# Mutational analysis of a nanobody against a rhodanese-like protein

The site on the rhodanese-like domain-containing protein from Thermoprotei posed a mixed chemical problem. Exposed leucine, isoleucine and proline side chains lay among polar backbone groups and charged residues, so a binder had to cover nonpolar surface while compensating for any water it displaced from their polar neighbours. All structures and binding effects were predicted from modelled interfaces, and none was measured.

Target sequence: MLIFYPLDLNNIWCYIMSSYIELWDAREVLDLISKGALIIDVRLEAAYAKEHIPGAINIPLKNLEERIEELPRDKPIIVYCTNVDCETSHMAALKLASLGFKNIYRFRPGVKGWEAQGQPVEKSL

Starting nanobody (VHH): QVQLVESGGALVQPGGSLRLSCAASGFTVSNYVMRWYRQAPGKEREWVAGMLPYDGTTSYEDSVKGRFTISRDDARNTVYLQMNSLKPEDTAVYYCNVLKGREYWGQGTQVTVSS

Predicted starting complex, target first:
Amino acid sequence: MLIFYPLDLNNIWCYIMSSYIELWDAREVLDLISKGALIIDVRLEAAYAKEHIPGAINIPLKNLEERIEELPRDKPIIVYCTNVDCETSHMAALKLASLGFKNIYRFRPGVKGWEAQGQPVEKSL
Amino acid sequence: QVQLVESGGALVQPGGSLRLSCAASGFTVSNYVMRWYRQAPGKEREWVAGMLPYDGTTSYEDSVKGRFTISRDDARNTVYLQMNSLKPEDTAVYYCNVLKGREYWGQGTQVTVSS
């Protein structure tokens, strides 16, 4: 679903979106990881176990604040969920920003977009 | 069990060269982003170099570009860091790292650059 939100300088949504950077290309995600970023799958454990982006750490959104001490403040953090329509990663990115994280990315296409871009997925063993 | 074992650290003179090795087990190195870090005394651990899975595209921290080369031997499941033109500021413990559900680190190998 394509939803165009008119964004202007006076829109509070534009200010909120500046709290993190959206990524659309799986190669950008891989480049950040190669430079020390962590990648967080914010879906429930069952979805993560079925398929996830290789290397991803699973921290469901509902547990993010209680597990926040597991995340370094000095590394870039990439969050994702299922697909372009999944809002869970948006909410996770905003939660991280509210908790003082400064270097936050959201991979908008999620694991389904990752796979659609020809990238392999991993299952938990 | 995922394991990373670094080796090859030594005392060398400025301008010298070393090759570090990271022998991996419990996973296939070519399927993951592999990274090298270092930690100098009294400093935080810092990223040095990384290598993407499959095609092996590499990236480097600015201060080591042109001097350090990350590479991979898939048959031995081993990652290397070739360090040339070493400087005293390269003195650190060097760590191999992989992200696979959590971060895994080796024990590190000491590199000392001193005249």

Residues were numbered sequentially along each chain, without an antibody numbering scheme. Every mutation was in the binder, and each mutant was built from and compared with the incumbent, the best design up to that point.

## 1. Val29Phe

Val29, in CDR1, had no consistent contact with the target. Replacing it with phenylalanine was predicted to be helpful, and the mutant became the incumbent. Phe29 made no lasting contact either, but binder Asn31 now met target Pro120, binder Tyr32 met target Pro54, and binder Gly101 formed a backbone hydrogen bond with target Gly55. The larger ring may have acted indirectly by settling the binding loops.

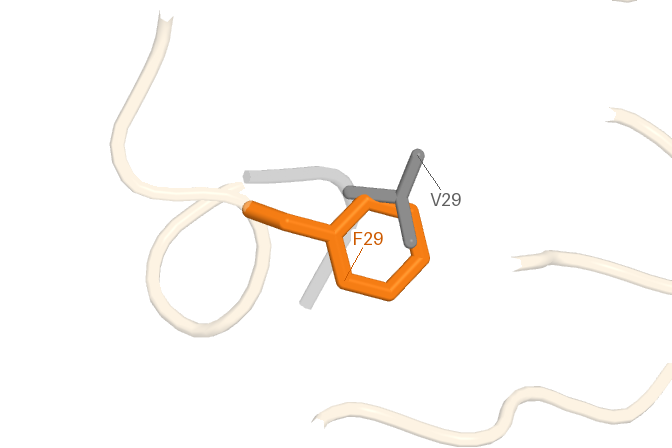
Val29Phe is shown with the old side chain in gray and the new in orange, with no target residue (blue in other close-ups) near enough to draw. The close-ups each come from a single predicted structure, whose polar contacts are dashed; only those that persist from model to model count as bonds in the text.

## 2. Tyr32Leu

In CDR1, Tyr32 lay against target Pro54 and Gly55 and hydrogen-bonded to target Glu122. With leucine there, predicted affinity was much lower. The mutant could not be placed reliably on the target. In this incumbent, the loop may have depended on the ring or its hydroxyl, both of which leucine lacks.

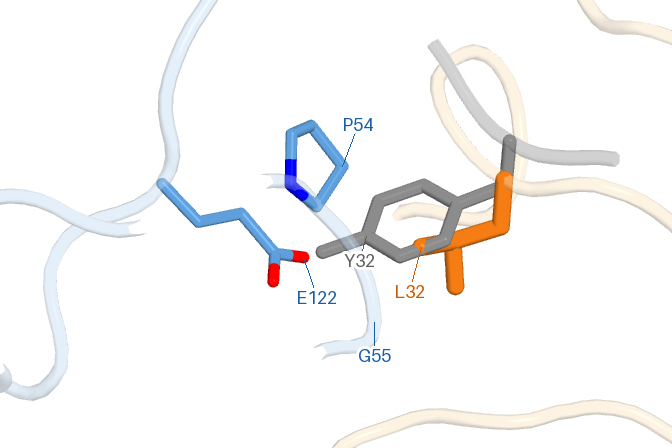
Tyr32Leu is shown with target Pro54, Gly55 and Glu122.

## 3. Ser30Arg, Asn31Leu and Tyr32Leu

Three adjacent CDR1 residues changed together. Ser30 had no regular target partner, Asn31 touched target Pro120, and Tyr32 engaged target Pro54, Gly55 and Glu122. The mutant was expected to be a far weaker binder. No dependable complex emerged, so the added mutations had failed to rescue Tyr32Leu, although their own effects could not be separated.

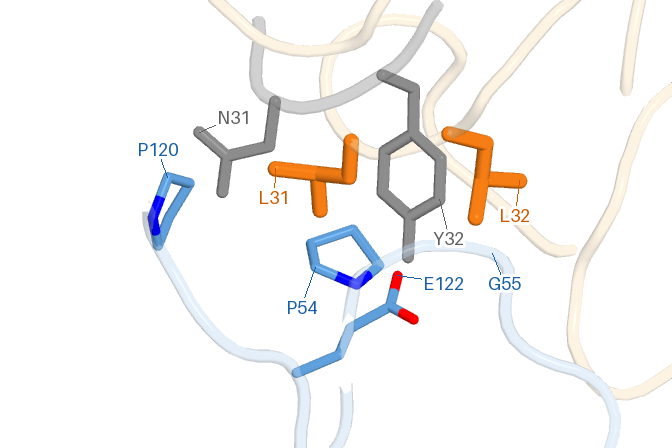
Tyr32Leu and Asn31Leu appear beside target Pro54, Gly55, Pro120 and Glu122.

## 4. Tyr32Gln

Glutamine replaced the tyrosine that covered target Pro54 and Gly55 and hydrogen-bonded to target Glu122. The mutation was predicted to be very harmful, and the binding geometry became uncertain. Glutamine can also donate hydrogen bonds, so that ability alone appeared insufficient here.

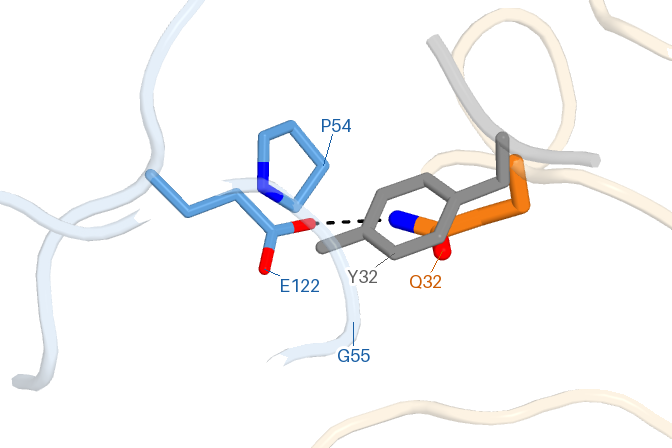
Target Pro54, Gly55 and Glu122 are drawn around Tyr32Gln.

## 5. Gly101Ile

Gly101 in CDR3, whose backbone hydrogen-bonded to that of target Gly55, became isoleucine. Predicted affinity fell sharply, and no convincing bound arrangement remained. A β-branched side chain may have crowded this close approach or disfavored a backbone conformation available to glycine.

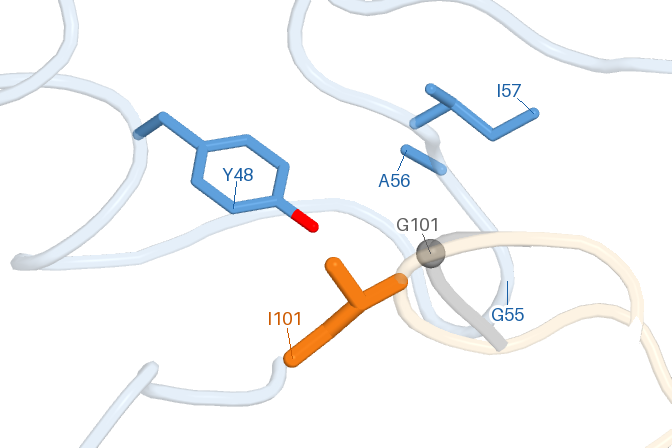
Gly101Ile is shown with target Tyr48, Gly55, Ala56 and Ile57.

## 6. Val33Leu and Leu99Asn

Val33 in CDR1 rested on target Ile33 and Ser34, while Leu99 in CDR3 covered target Leu38, Gly55 and Ile57. Changing both was expected to give a much weaker binder. The model offered no reliable contacts to inspect. An amide on a nonpolar patch, extra bulk against the target helix, or both could have been responsible.

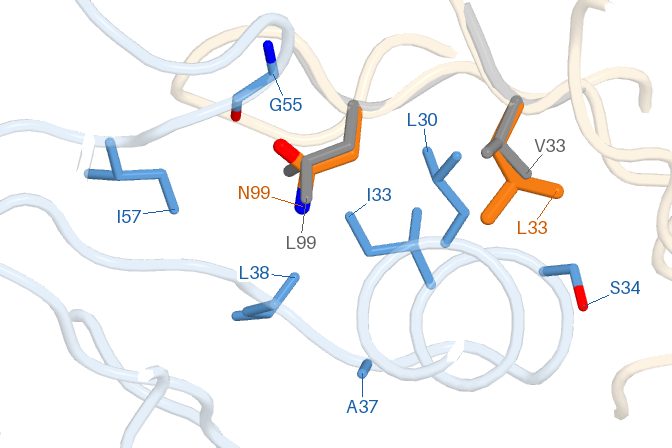
Leu99Asn and Val33Leu are overlaid on the earlier design's pose, near target Ile33, Ser34, Leu38, Gly55 and Ile57.

## 7. Gly50Ile

Gly50 in CDR2 only grazed target Ser34. Introducing isoleucine was predicted to be strongly harmful and left the complex poorly defined. There may have been little room for a side chain, since binder Arg35, Trp47 and Ser59 also gathered around that serine.

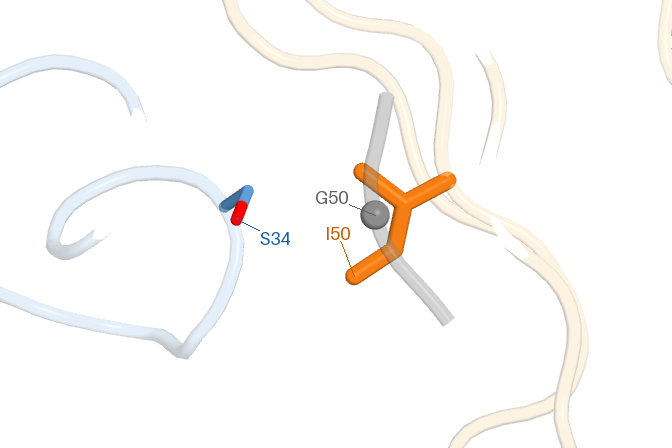
Gly50Ile appears next to target Ser34.

## 8. Leu52Ile

Leu52 in CDR2, which sat against target Leu30, was exchanged for its isomer. Predicted affinity was higher, and Ile52 was carried forward. It touched the same target leucine, so the contacts did not explain the gain. Branching nearer the backbone may have improved the fit or stiffened the loop.

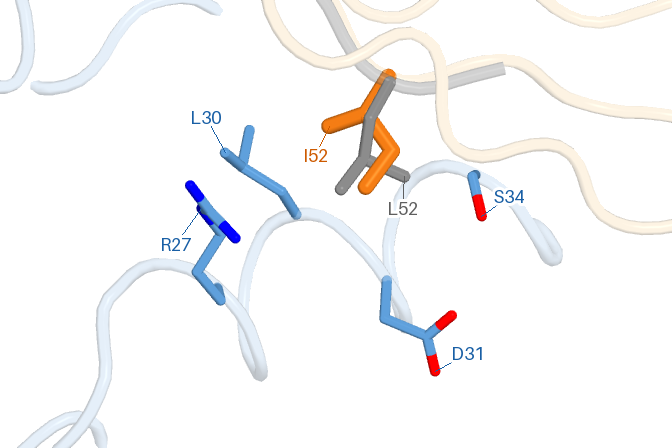
Leu52Ile is shown with target Arg27, Leu30, Asp31 and Ser34.

## 9. Leu99Ile

The same exchange was made in CDR3, where Leu99 spanned target Leu38, Gly55 and Ile57. This mutant was expected to bind far more weakly. Ile99 kept the latter two contacts but lost target Leu38, and the backbone bond from binder Gly101 to target Gly55 disappeared. Because hydrophobicity hardly changed, shape was the likely cause.

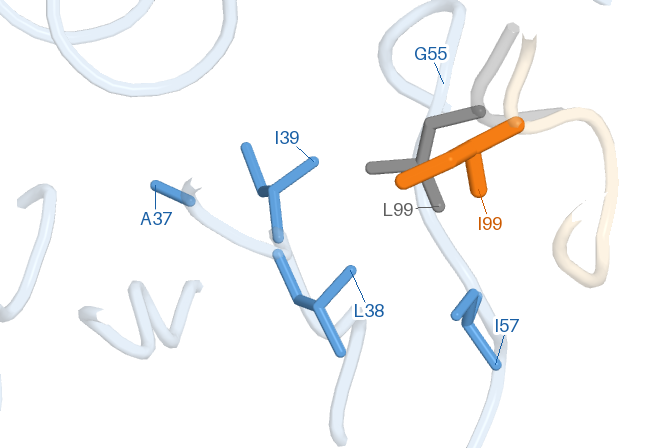
Target Ala37, Leu38, Ile39, Gly55 and Ile57 are drawn around Leu99Ile.

## 10. Glu103Val

Glu103 in CDR3 leaned on target Leu38 and formed a salt bridge with target Lys75. Valine was predicted to be harmful at this position. The shorter, uncharged side chain lost the ion pair and only brushed Leu38, apparently offering too little nonpolar contact in return.

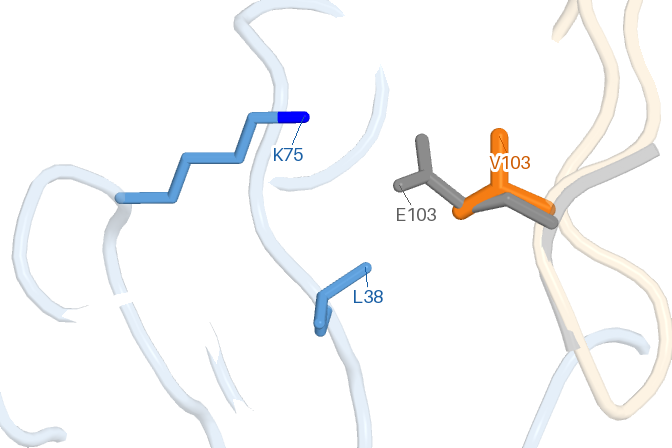
Glu103Val is shown with target Leu38 and Lys75.

## 11. Arg35Tyr

Arg35 in CDR1 hydrogen-bonded to the backbone of target Ile33 and Ala37 and lay along target Ser34 and Gly36. With tyrosine in its place, predicted affinity was far lower, and the binder had no well-defined position. Arginine's guanidinium group can reach several carbonyls at the end of a helix, which a single hydroxyl on a rigid ring probably could not.

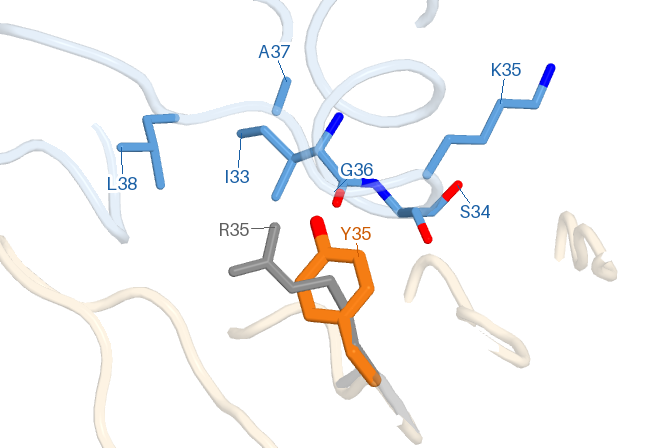
Arg35Tyr is overlaid on the earlier design's pose, beside target residues Ile33 through Leu38.

## 12. Val33Thr

Threonine replaced the similarly shaped Val33, which contacted target Ile33 and Ser34. The result was expected to be a weaker binder. Both contacts persisted, suggesting that the cost came from placing a hydroxyl where a methyl group had suited the nonpolar surroundings.

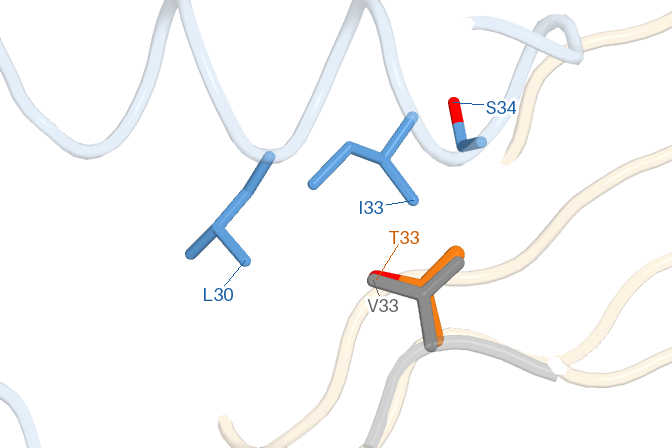
Val33Thr appears with target Leu30, Ile33 and Ser34.

## 13. Asn31Val and Tyr54Gly

Asn31 in CDR1 and Tyr54 in CDR2 both touched target Pro120. Together, the mutations were predicted to be helpful, and both entered the incumbent. Val31 kept the proline contact, whereas Gly54 had no persistent partner. Valine may have matched the nonpolar proline ring better, or glycine may have relaxed CDR2, but neither effect was isolated.

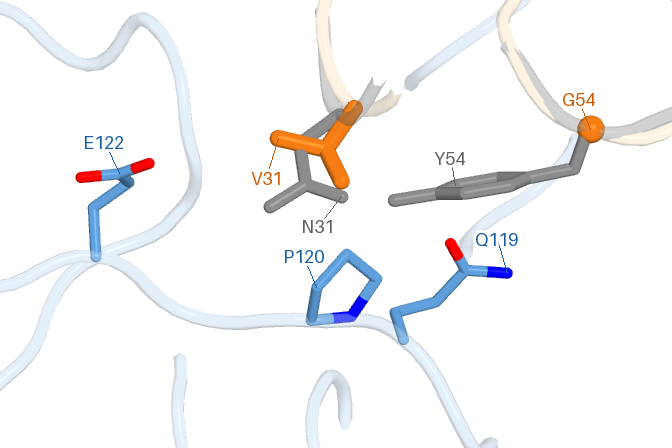
Asn31Val and Tyr54Gly are shown with target Gln119, Pro120 and Glu122.

## 14. Gly50Tyr and Thr57Glu

These CDR2 positions made only glancing contacts, Gly50 with target Ser34 and Thr57 with target Arg27. Predicted affinity dropped steeply for the double mutant. Without a trustworthy complex, any pairing of the new glutamate with target Arg27 could not be assessed. Crowding at binder position 50 would agree with Gly50Ile, although Thr57Glu may also have contributed.

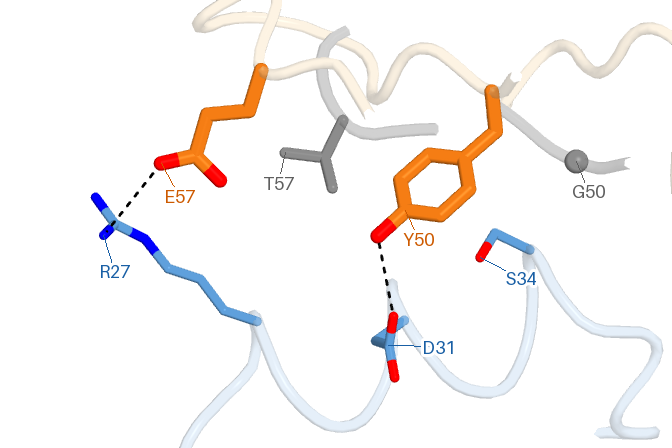
Gly50Tyr and Thr57Glu appear beside target Arg27, Asp31 and Ser34.

## 15. Ile52Leu and Pro53Trp

In CDR2, Ile52 rested on target Leu30, which Pro53 scarcely reached. The pair of mutations was predicted to be very harmful. Leu52 contacted target Leu30 and Ser34, and Trp53 spread across target Leu30, Pro54, Trp114 and Pro120. However, binder Val31 lost target Pro120, while binder Arg35 lost its packing against target Ser34 and approached the like-charged target Lys75. The added surface seemed to come at the price of disturbing established contacts, and the mutant also undid Leu52Ile.

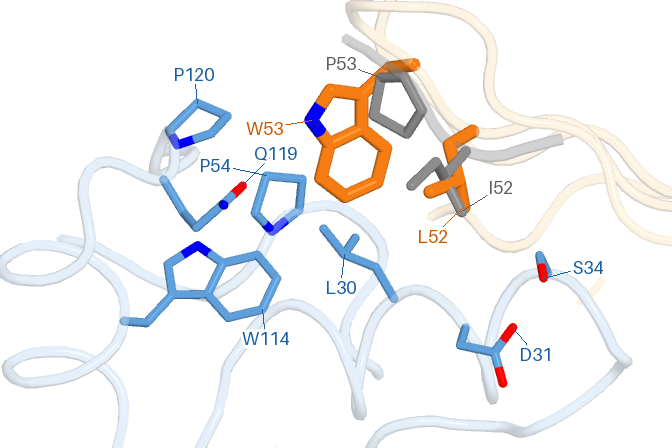
Ile52Leu and Pro53Trp are shown with target residues including Leu30, Ser34, Pro54, Trp114 and Pro120.

## 16. Leu99Met

Methionine replaced Leu99 over target Leu38, Gly55 and Ile57. A much weaker binder was expected from this change. Met99 retained those partners, but binder Gly101 lost its backbone bond to target Gly55, and binder Glu103 lost its packing against target Leu38. As with isoleucine, a different hydrophobic shape appeared to disturb the rest of CDR3.

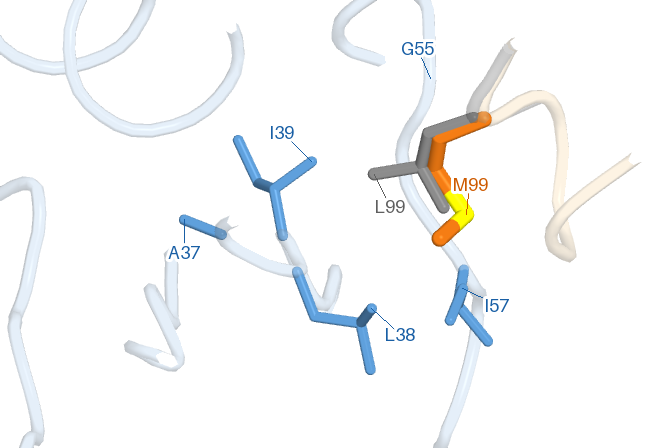
Leu99Met is drawn with target Ala37, Leu38, Ile39, Gly55 and Ile57.

## 17. Arg35Phe, Pro53Ile and Leu99Tyr

This mutant altered every CDR. Arg35 had bonded to the backbone of target Ile33 and Ala37, Pro53 had skimmed target Leu30, and Leu99 had covered target Leu38, Gly55 and Ile57. Predicted affinity was much lower, with no credible binding mode. The loss could not be assigned to one mutation, though it matched the earlier sensitivity of binder positions 35 and 99.

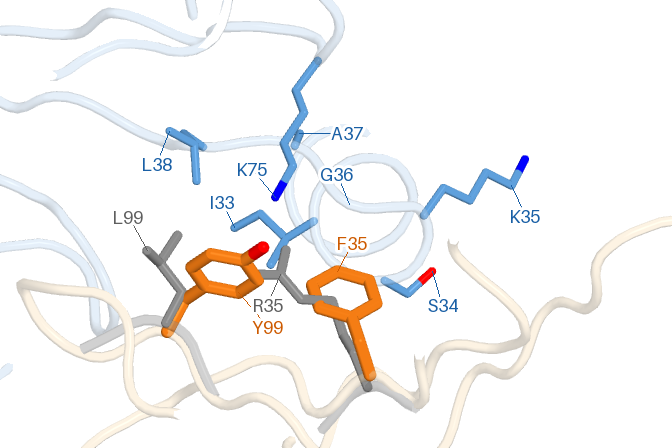
Leu99Tyr and Arg35Phe are overlaid on the earlier design's pose, with target Ile33 through Leu38 and Lys75.

## 18. Val31Leu, Tyr32Leu and Asp55Thr

In CDR1, Val31 touched target Pro120, and Tyr32 lay against target Pro54, Gly55 and Glu122, by now without its hydrogen bond. Asp55 in CDR2 formed a salt bridge with target Arg27. The mutant was expected to be a stronger binder and became the incumbent.

Leu31 kept target Pro120, Leu32 kept only target Pro54, and Thr55 had no stable partner, so the contacts did not account for the improvement. Tyr32Leu had been predicted to be very harmful earlier, both alone and alongside Arg30 and Leu31. Its effect therefore probably depended on the surrounding sequence, and tyrosine may have been easier to replace once its hydrogen bond had gone.

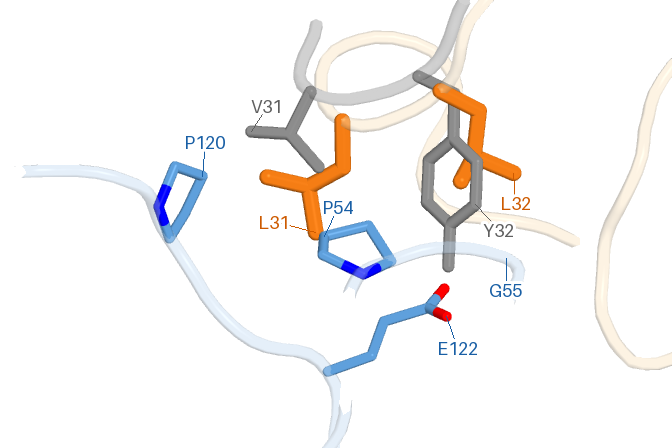
Tyr32Leu and Val31Leu are shown with target Pro54, Gly55, Pro120 and Glu122.

## The resulting design and the target's preferences

Mutant 18 was the best design overall, with a confidently modelled interface and much higher predicted affinity than the starting nanobody. It carried Val29Phe, Asn31Leu, Tyr32Leu, Leu52Ile, Tyr54Gly and Asp55Thr.

Final nanobody: QVQLVESGGALVQPGGSLRLSCAASGFTFSLLVMRWYRQAPGKEREWVAGMIPGTGTTSYEDSVKGRFTISRDDARNTVYLQMNSLKPEDTAVYYCNVLKGREYWGQGTQVTVSS

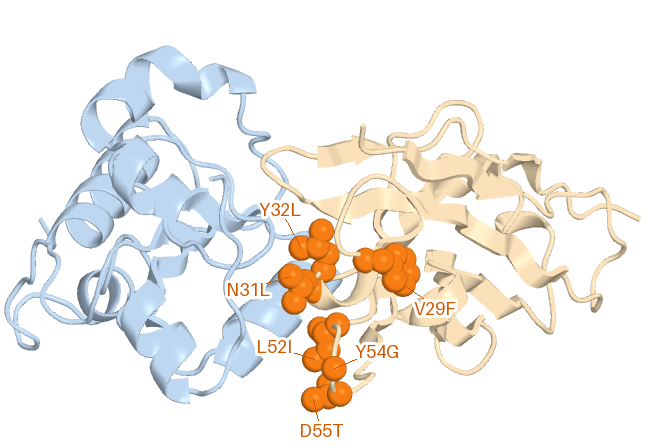
The whole final complex is shown with the target in pale blue, the binder in pale orange and side chains that differ from the start as orange spheres.

The predictions favored a binder that combined hydrogen bonds to the target backbone with closely fitted nonpolar side chains. At the end of the target helix, binder Arg35 bonded to the backbone of target Ile33, Gly36 and Ala37, while binder Val33 supplied a small nonpolar contact. Binder Trp47 and Ser59 also hydrogen-bonded to target Ser34, although neither was varied. In CDR3, the preferred set was Leu99 over target Leu38 and Ile57, Gly101 against the backbone of target Gly55, and an acidic Glu103 beside target Lys75. Binder Lys100, also untested, paired with target Glu122.

The gains came from CDR1 and CDR2, around this core. They favored phenylalanine at binder position 29, away from the target, and isoleucine at position 52 against target Leu30. Leucines at binder positions 31 and 32 suited target Pro120 and Pro54, but only in the later sequence context.

The predictions argued against bulk at binder positions 50 and 101, an aromatic ring at 35, a polar group at 33, removal of the acidic side chain at 103, and even conservative replacement of Leu99. They favored preserving the fit of this core over adding contact area at its expense.